How can a small protein cover a surface where leucines, prolines and aromatic rings lie among polar and charged groups? Burying the first kind releases water, while burying the second without a partner costs energy. This is the problem posed by a DUF1285 domain-containing protein from Gammaproteobacteria. All structures and binding effects here are computed, and none is measured.

The target sequence: MSTSIDPESLAARLGTANYPPVQAWKPSIKGEMALRITRDGEWMYQDSPIQRPALVRLLASVLRLDSDAEYYLVTPTEKLRITVDDVPFLAVEVEQTRTDSHQSLIFRTNVDDIVAADAEHELWVARGSQATGPLPYLHVRAGLNARITRPVFYALADFACQHRIDGQEFLGVFSGGAFFPLECTG

The starting binder, with an N-terminal loop and two helices: FDDQFDDGFLRLIQSIAKANKDLYENVSKKDKLKRKTYLKEYRQAKEFTPELKESLRRKRRREARQ

The predicted pose of the binder on its target:
Amino acid sequence: MSTSIDPESLAARLGTANYPPVQAWKPSIKGEMALRITRDGEWMYQDSPIQRPALVRLLASVLRLDSDAEYYLVTPTEKLRITVDDVPFLAVEVEQTRTDSHQSLIFRTNVDDIVAADAEHELWVARGSQATGPLPYLHVRAGLNARITRPVFYALADFACQHRIDGQEFLGVFSGGAFFPLECTG
Amino acid sequence: FDDQFDDGFLRLIQSIAKANKDLYENVSKKDKLKRKTYLKEYRQAKEFTPELKESLRRKRRREARQ
């Protein structure tokens, strides 16, 4: 019943971002850059954190994952390899919306991407280790992924339901017309 | 910029900023109209929802914690 439009919500920002066309650029100059994106989402330049969010968002706009499985900052003239410890982004906020009886879960990353989980932006849980537990991820754009932070992952439980697939019961979430299992329950 | 950033970094940032600025200057009329229409719909919808006021208050609290 309570579907509403709120331009200050995450749903209001879906589809409004534009990024430079980094996938089309074929830079001739190749190098490396002392930039590291940590598991906690910090952007470290020469081992010092970049503490200006607008600057981080600008760098993120030209981030590219190439077929060599390496991450780069790409301009029309140069491609600079960087270090990413796990994935480049964190999903730090989630909102539920409902349109025509369909749930859509809209995420915001720490670099202000706004993404609806769906068949093109898959949500999954990797097994992890005994020390980390399960590791939830979201595909954001162009092969660039986010790790879903623990508070956001716990919030997903509030949207979860039981669903049977091939005789197995899962706790998971529907979003954008797809079901994303979080945990096998039977 | 502060002393953390050397000349190479600053030149890179300028190049990235230019690429982003050129993108904005070439955003189509359709995309600009879509944003304008969306804001109009938002203003109309707020008359229905004391919940909108509460949603904005929760958002400000979340932003203050970050």
């Amino acid at each position: 019943m309570s579907t509403s439009i709120d331009p200050e919500s995450l749903a209001a920002r879906l589809g409004t971002a534009n990024y430079p066309p980094v996938q089309a650029w074929k830079p001739s100059i190749k190098g490396e850059m002392a930039l590291r994106i940590t598991r906690d989402g910090e952007w470290m330049y020469q081992d010092s954190p970049i503490q200006r969010p607008a600057l981080v968002r600008l760098l993120a706009s030209v981030l590219r994952l190439d077929s060599d499985a390496e991450y780069y900052l790409v301009t029309p003239t140069e491609k600079l390899r960087i270090t990413v410890d796990d994935v480049p982004f964190l999903a730090v906020e989630v909102e539920q919306t409902r349109t025509d009886s369909h749930q859509s879960l809209i995420f915001r990353t720490n670099v202000d991407d706004i993404v609806a989980a769906d068949a093109e932006h898959e949500l999954w849980v990797a097994r992890g280790s005994q020390a980390t537990g399960p590791l939830p991820y979201l595909h954001v754009r162009a092969g660039l992924n986010a790790r879903i932070t623990r508070p956001v992952f716990y919030a997903l439980a509030d949207f979860a339901c039981q669903h049977r697939i091939d005789g197995q019961e899962f706790l998971g979430v529907f979003s954008g017309g797809a079901f994303f299992p979080l945990e096998c329950t039977g | 910029f502060d002393d953390q950033f050397d000349d190479g970094f600053l030149r890179l940032i300028q190049s990235i900023a230019k690429a982003n600025k050129d993108l904005y200057e070439n955003v189509s009329k359709k995309d600009k109209l879509k944003r304008k229409t969306y804001l109009k719909e938002y203003r109309q919808a707020k008359e229905f929802t004391p919940e909108l006021k509460e949603s904005l208050r929760r958002k400000r609290r979340r932003e203050a914690r970050q």

Every mutation is in the binder. Each step is compared with the parent sequence, the best design up to that point.

## Step 1: A17S and E41Q

What do A17S in helix 1 and E41Q in helix 2 do? Together they are predicted to be neutral, and the parent sequence stays. Binder Ala17 only grazes target Leu58, as binder Glu41 does target Ile5, so there is probably little to lose. The variant cannot be placed reliably, leaving its contacts unknown.

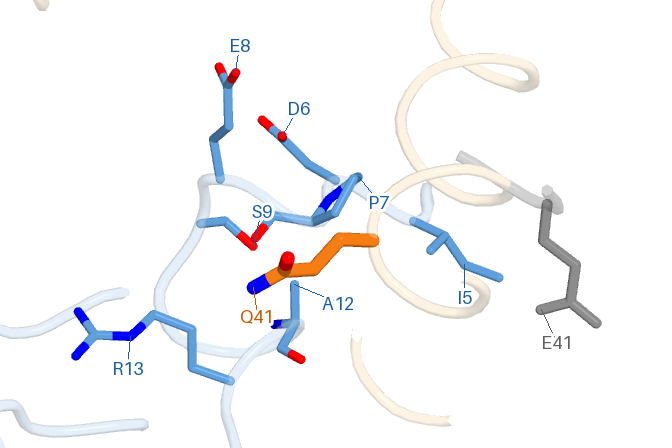
E41Q overlaid on the parent's pose near target Ile5, Glu8 and Ser9, with the old side chain gray, the new one orange and target residues blue. Only one of the repeated predictions is pictured each time, with dashes for its possible hydrogen bonds; a bond that most other predictions lack is treated as absent in the text.

## Step 2: F9Y and Y38R

How does the binder fare with F9Y and Y38R? It underperforms in silico, and both are dropped. Binder Phe9, in helix 1, sits among target Met33, Tyr45, Ile50 and Leu55, while binder Tyr38, in helix 2, rests on target Ile5. An added hydroxyl may suit that greasy pocket poorly, but Arg38 could also be responsible, and the variant's pose is uncertain.

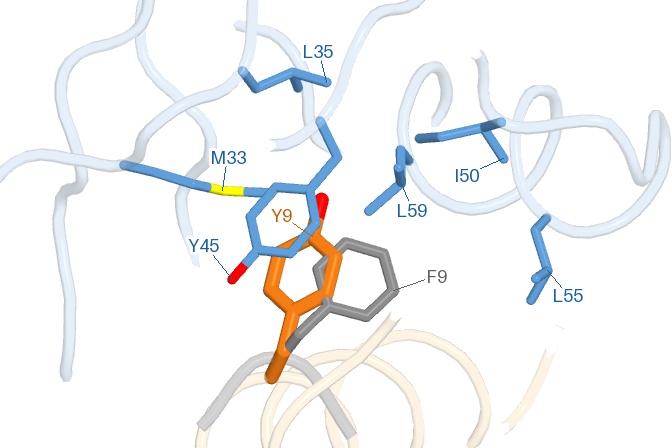
F9Y among target Met33, Tyr45, Ile50 and Leu55.

## Step 3: K34N and K59F

What follows from K34N and K59F in helix 2? Predicted affinity holds level, so neither is kept. Neither lysine has a lasting contact. In a shifted pose, binder Asn34 brushes target Ile5 and Arg13, and the new ring at 59 finds nothing to cover.

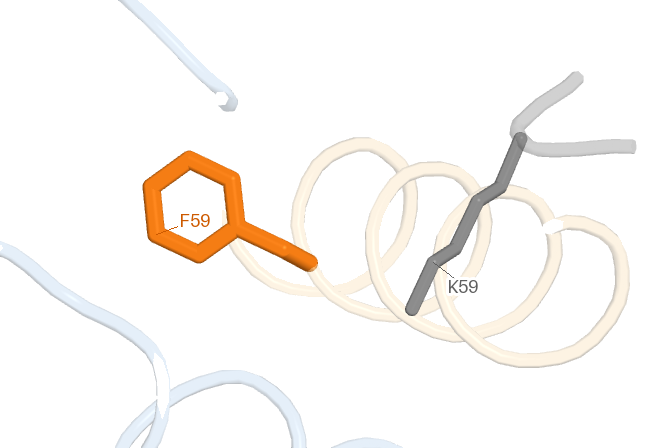
K59F, with the old binder overlaid on the new pose and no target residue near enough to draw.

## Step 4: Y42F and R43K

Do Y42F and R43K, also in helix 2, make a difference? They are predicted to be harmless, and the parent sequence stands. Removing a hydroxyl and swapping one positive group for another are mild changes, at positions with no stable hold on the target. No dependable pose emerges for the variant.

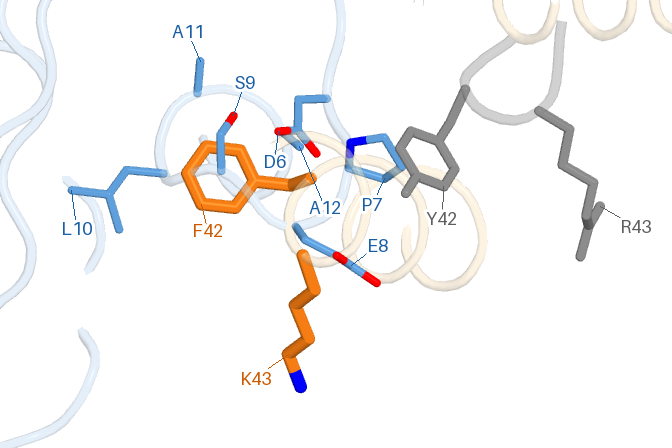
Y42F and R43K overlaid on the parent's pose, near target Asp6 through Ala12.

## Step 5: Q4H and F9V

What comes of Q4H and F9V? The result is a predicted loss, and the pair is discarded. Binder Gln4, in the loop, hydrogen-bonds to the backbone of target Ser48 and Pro49. Histidine may not reproduce those bonds, and valine probably underfills the pocket that binder Phe9 occupies. With no reliable pose, both explanations remain inferences.

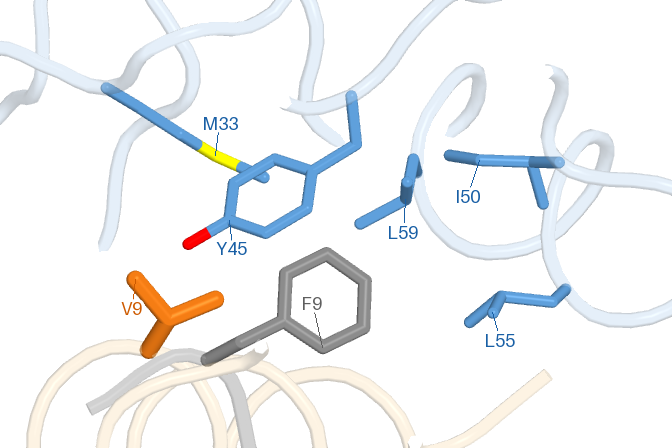
F9V beside target Met33, Tyr45, Ile50 and Leu55.

## Step 6: I16V and L56K

How do I16V and L56K compare with the parent sequence? They are predicted to be neutral and are not adopted. Although the pose shifts, binder Val16 in helix 1 still meets target Leu58 and Val62, suggesting that this nonpolar patch tolerates one carbon fewer. Binder position 56, in helix 2, stays clear of the target with either residue.

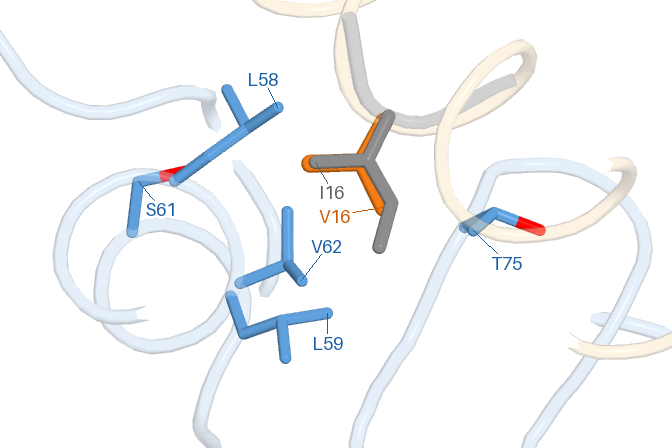
I16V near target Leu58 and Val62.

## Step 7: F1H and F9E

What happens with F1H and F9E? Predicted affinity falls, and the parent sequence remains. Binder Phe1 lies against target Arg52, while glutamate at 9 would bring a charge into a nonpolar pocket. The variant's placement is uncertain. Tyrosine, valine and glutamate at 9 all accompany predicted losses, which suggests a preference for a large, wholly nonpolar side chain, though each comes with a second mutation.

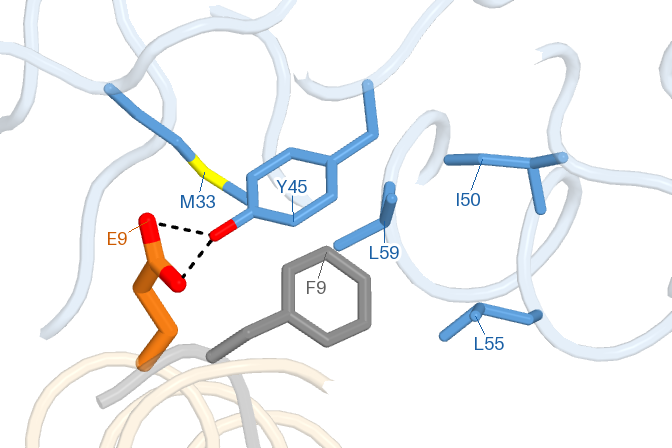
F9E amid target Met33, Tyr45, Ile50 and Leu55.

## Step 8: K18A and R61A

Does it matter if K18A and R61A remove a positive charge from each helix? The pair is predicted to be harmless but is not retained. Neither original residue holds the target steadily, which may explain the indifference. The variant has no trustworthy pose.

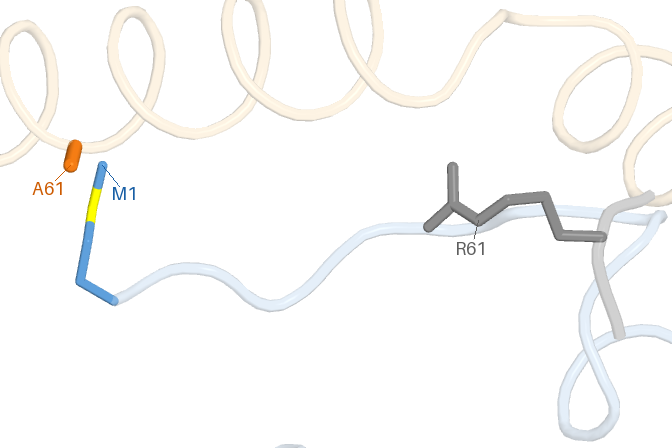
R61A overlaid on the parent's pose, near target Met1.

## Step 9: L33F and K40F

What is the effect of L33F and K40F in helix 2? They bring a large predicted gain, and the variant becomes the parent sequence. Neither old side chain has a persistent contact. Now binder Phe33 rests against target Thr16, and binder Phe40 against target Arg57, whose long side chain and flat charged tip can suit an aromatic ring. The binder also takes a different pose, so the gain may reflect a broader rearrangement, and neither ring can be credited alone.

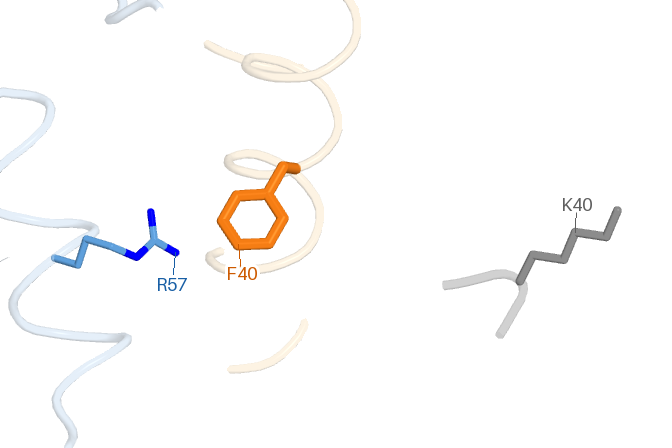
K40F beside target Arg57, with the old binder overlaid on the new pose.

## Step 10: L12F and E41L

Where do L12F and E41L lead? The variant outperforms the parent sequence in silico and replaces it. Binder Leu12, in helix 1, touches only target Met33, whereas phenylalanine also reaches Leu59, Val62, Leu73, Thr75, Glu78 and Leu80. Binder Glu41 has a salt bridge with target Arg57 and touches Leu58. Leucine gives up the bridge and nestles against target Pro20, Leu58 and Ser61.

Elsewhere, binder Ser15 gains hydrogen bonds to target Thr75 and Thr77, while some contacts lapse, including binder Phe33 with target Thr16. Greater nonpolar burial plausibly outweighs those losses.

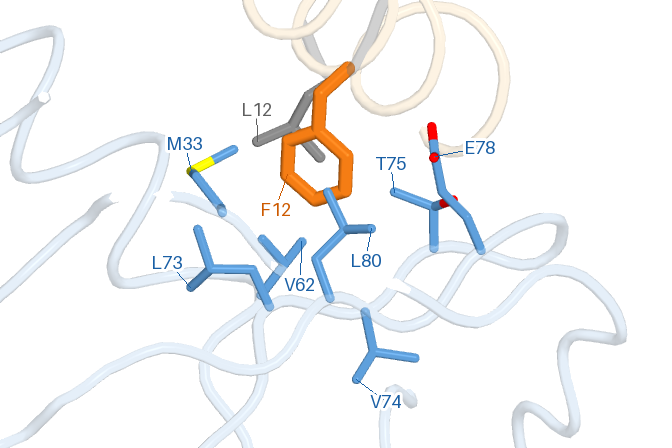
L12F among target Met33, Val62, Leu73, Thr75 and Leu80.

## Step 11: K36R and P50A

What about K36R and P50A in helix 2? They are predicted to be beneficial, and both join the parent sequence. Neither position engages the target steadily, before or after, so contacts do not explain the result. Alanine generally suits a helix better than proline, making an effect on the binder's own fold possible.

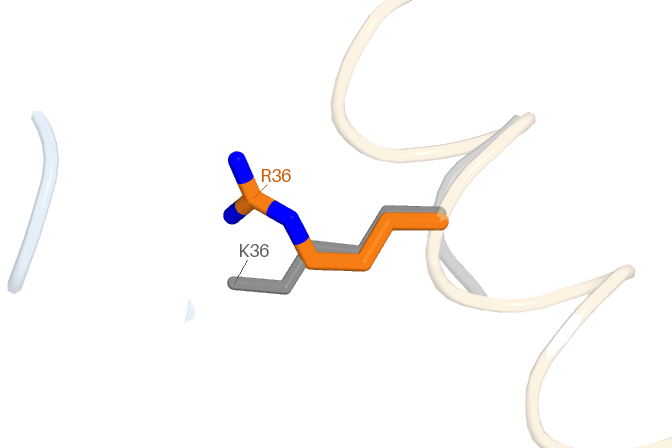
K36R, with no target residue close enough to draw.

## Step 12: F33Y and L41K

How does the design respond to F33Y and L41K? Predicted affinity is about unchanged, and neither is carried forward. Binder Phe33 by now lies against target Ala12, whereas tyrosine only skims target Asn18. Binder Lys41 keeps target Leu58, perhaps through its hydrocarbon stem, but loses Pro20 and Ser61. These contacts appear to have some slack.

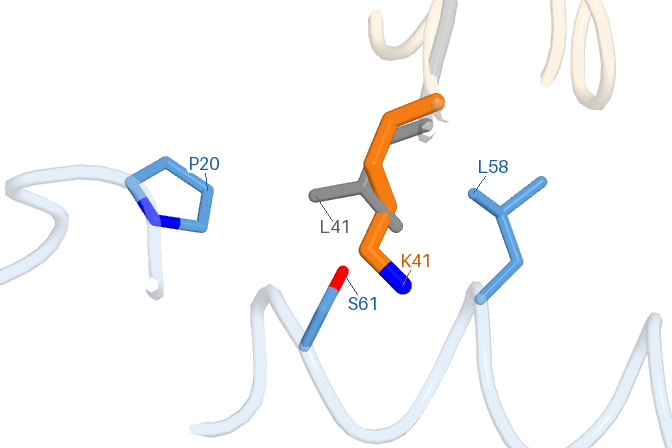
L41K near target Pro20, Leu58 and Ser61.

## Step 13: S15R and L41I

What do S15R and L41I change? The pair is predicted to be neutral, leaving the parent sequence in place. In helix 1, binder Arg15 trades serine's hydrogen bonds with target Thr75 and Thr77 for a salt bridge to Glu78, so one polar interaction may stand in for another. Binder Ile41 retains only target Pro20.

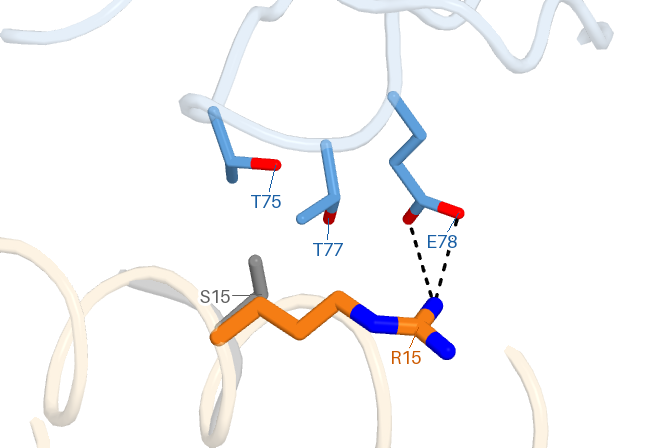
S15R beside target Thr75, Thr77 and Glu78.

## Step 14: L41F and E51A

Do L41F and E51A alter the picture? There is no clear predicted gain or loss, and both are set aside. Binder Phe41 adds target Tyr19 to leucine's partners, while binder Ala51, in helix 2, forfeits a salt bridge with target Arg52. The effects may cancel, or both may be small.

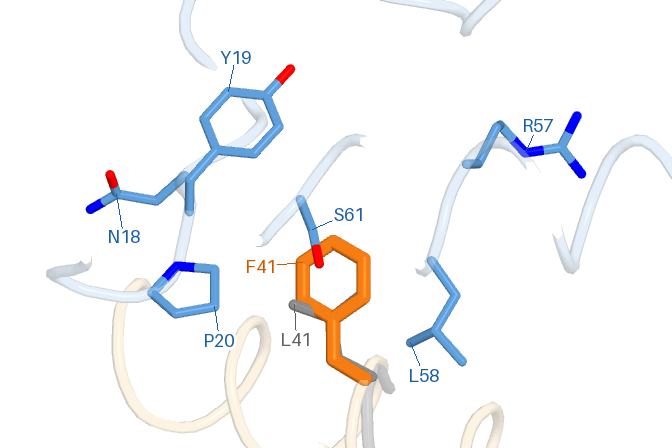
L41F near target Tyr19, Pro20, Leu58 and Ser61.

## Step 15: D6F and Y38L

What results from D6F and Y38L? They are predicted to be strongly deleterious and are rejected. Binder Asp6, in the loop, hydrogen-bonds to target Tyr45 and Gln46. Phenylalanine cannot do so and makes no lasting contact. Binder Gln4 also loses its bonds to the target backbone, and binder Phe5 leaves target Leu55. Since binder Leu38 still touches target Pro20, as the tyrosine does, a loosened loop is the likelier cause, though D6F is not tested alone.

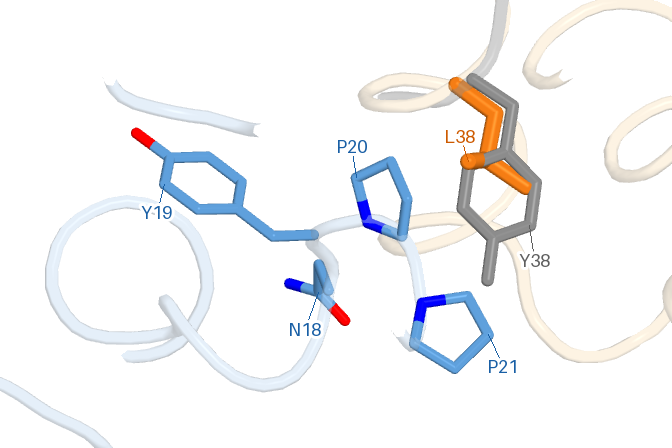
Y38L near target Asn18, Tyr19, Pro20 and Pro21.

## Step 16: F12L and F33G

How do F12L and F33G fare? They are predicted to be harmless, and the parent sequence is kept. Binder Leu12 retreats to target Met33 alone, binder Gly33 gives up target Ala12 and just grazes Asn18, and binder Ser15 loses its bond to target Thr75. The contacts do not explain why this costs so little, and the result cautions against crediting either ring for the earlier predicted gains.

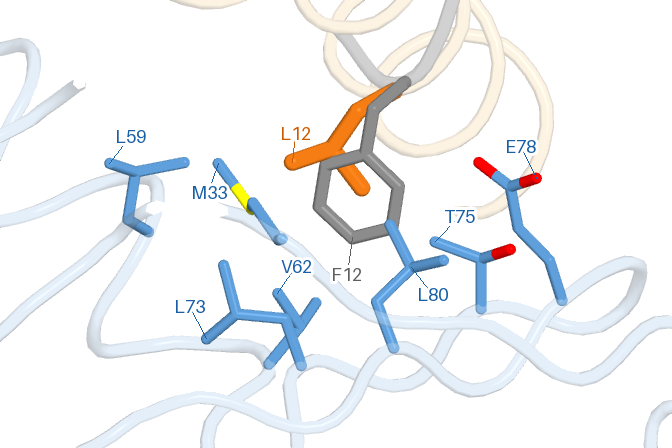
F12L among target Met33, Val62, Leu73 and Leu80.

## What the target wants

The best design carries L12F, F33Y's parent residue from L33F, K36R, K40F, E41L and P50A. It far outperforms the starting binder in silico, and its interface is modelled with confidence.

Its sequence: FDDQFDDGFLRFIQSIAKANKDLYENVSKKDKFKRRTYLFLYRQAKEFTAELKESLRRKRRREARQ

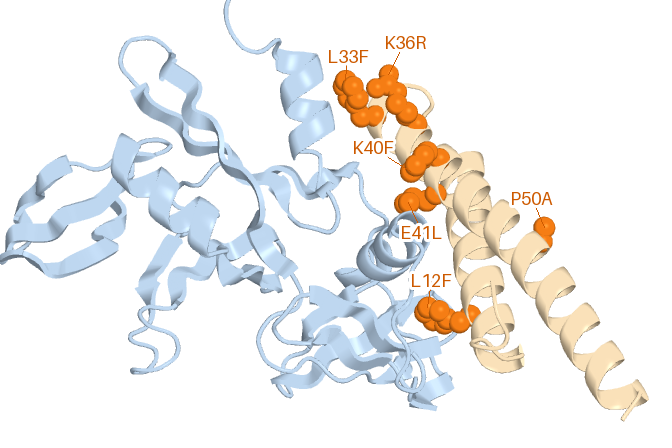
The final complex, with the target pale blue, the binder pale orange and side chains that differ from the start as orange spheres.

What do the predictions favor? They point to a nonpolar core, with binder Phe5 and Phe9 against target Tyr45 and Leu55, and aliphatic residues at 13 and 16 against target Leu58. Beside it, they favor hydrogen-bonding side chains in the loop: binder Asp6 for target Tyr45 and Gln46, and binder Gln4 for the backbone of target Ser48 and Pro49.

Binder Phe12 fills the pocket around target Val62, Leu73 and Leu80, although leucine appears tolerated. Position 15 accepts serine or arginine facing the target's polar Thr75, Thr77 and Glu78. Along helix 2, binder Tyr38 and Leu41 cover target Pro20, and binder Phe48 covers target Arg52 and Leu55. Position 41 accepts several side chains with hydrocarbon bulk. Binder Phe33, Phe40, Arg36 and Ala50 arrive with predicted gains, but their individual roles are unresolved.

The predictions argue against a smaller, more polar or charged residue at binder position 9, and against trading the loop's hydrogen bonds for bulk, with the caution that all of this evidence comes from paired mutations.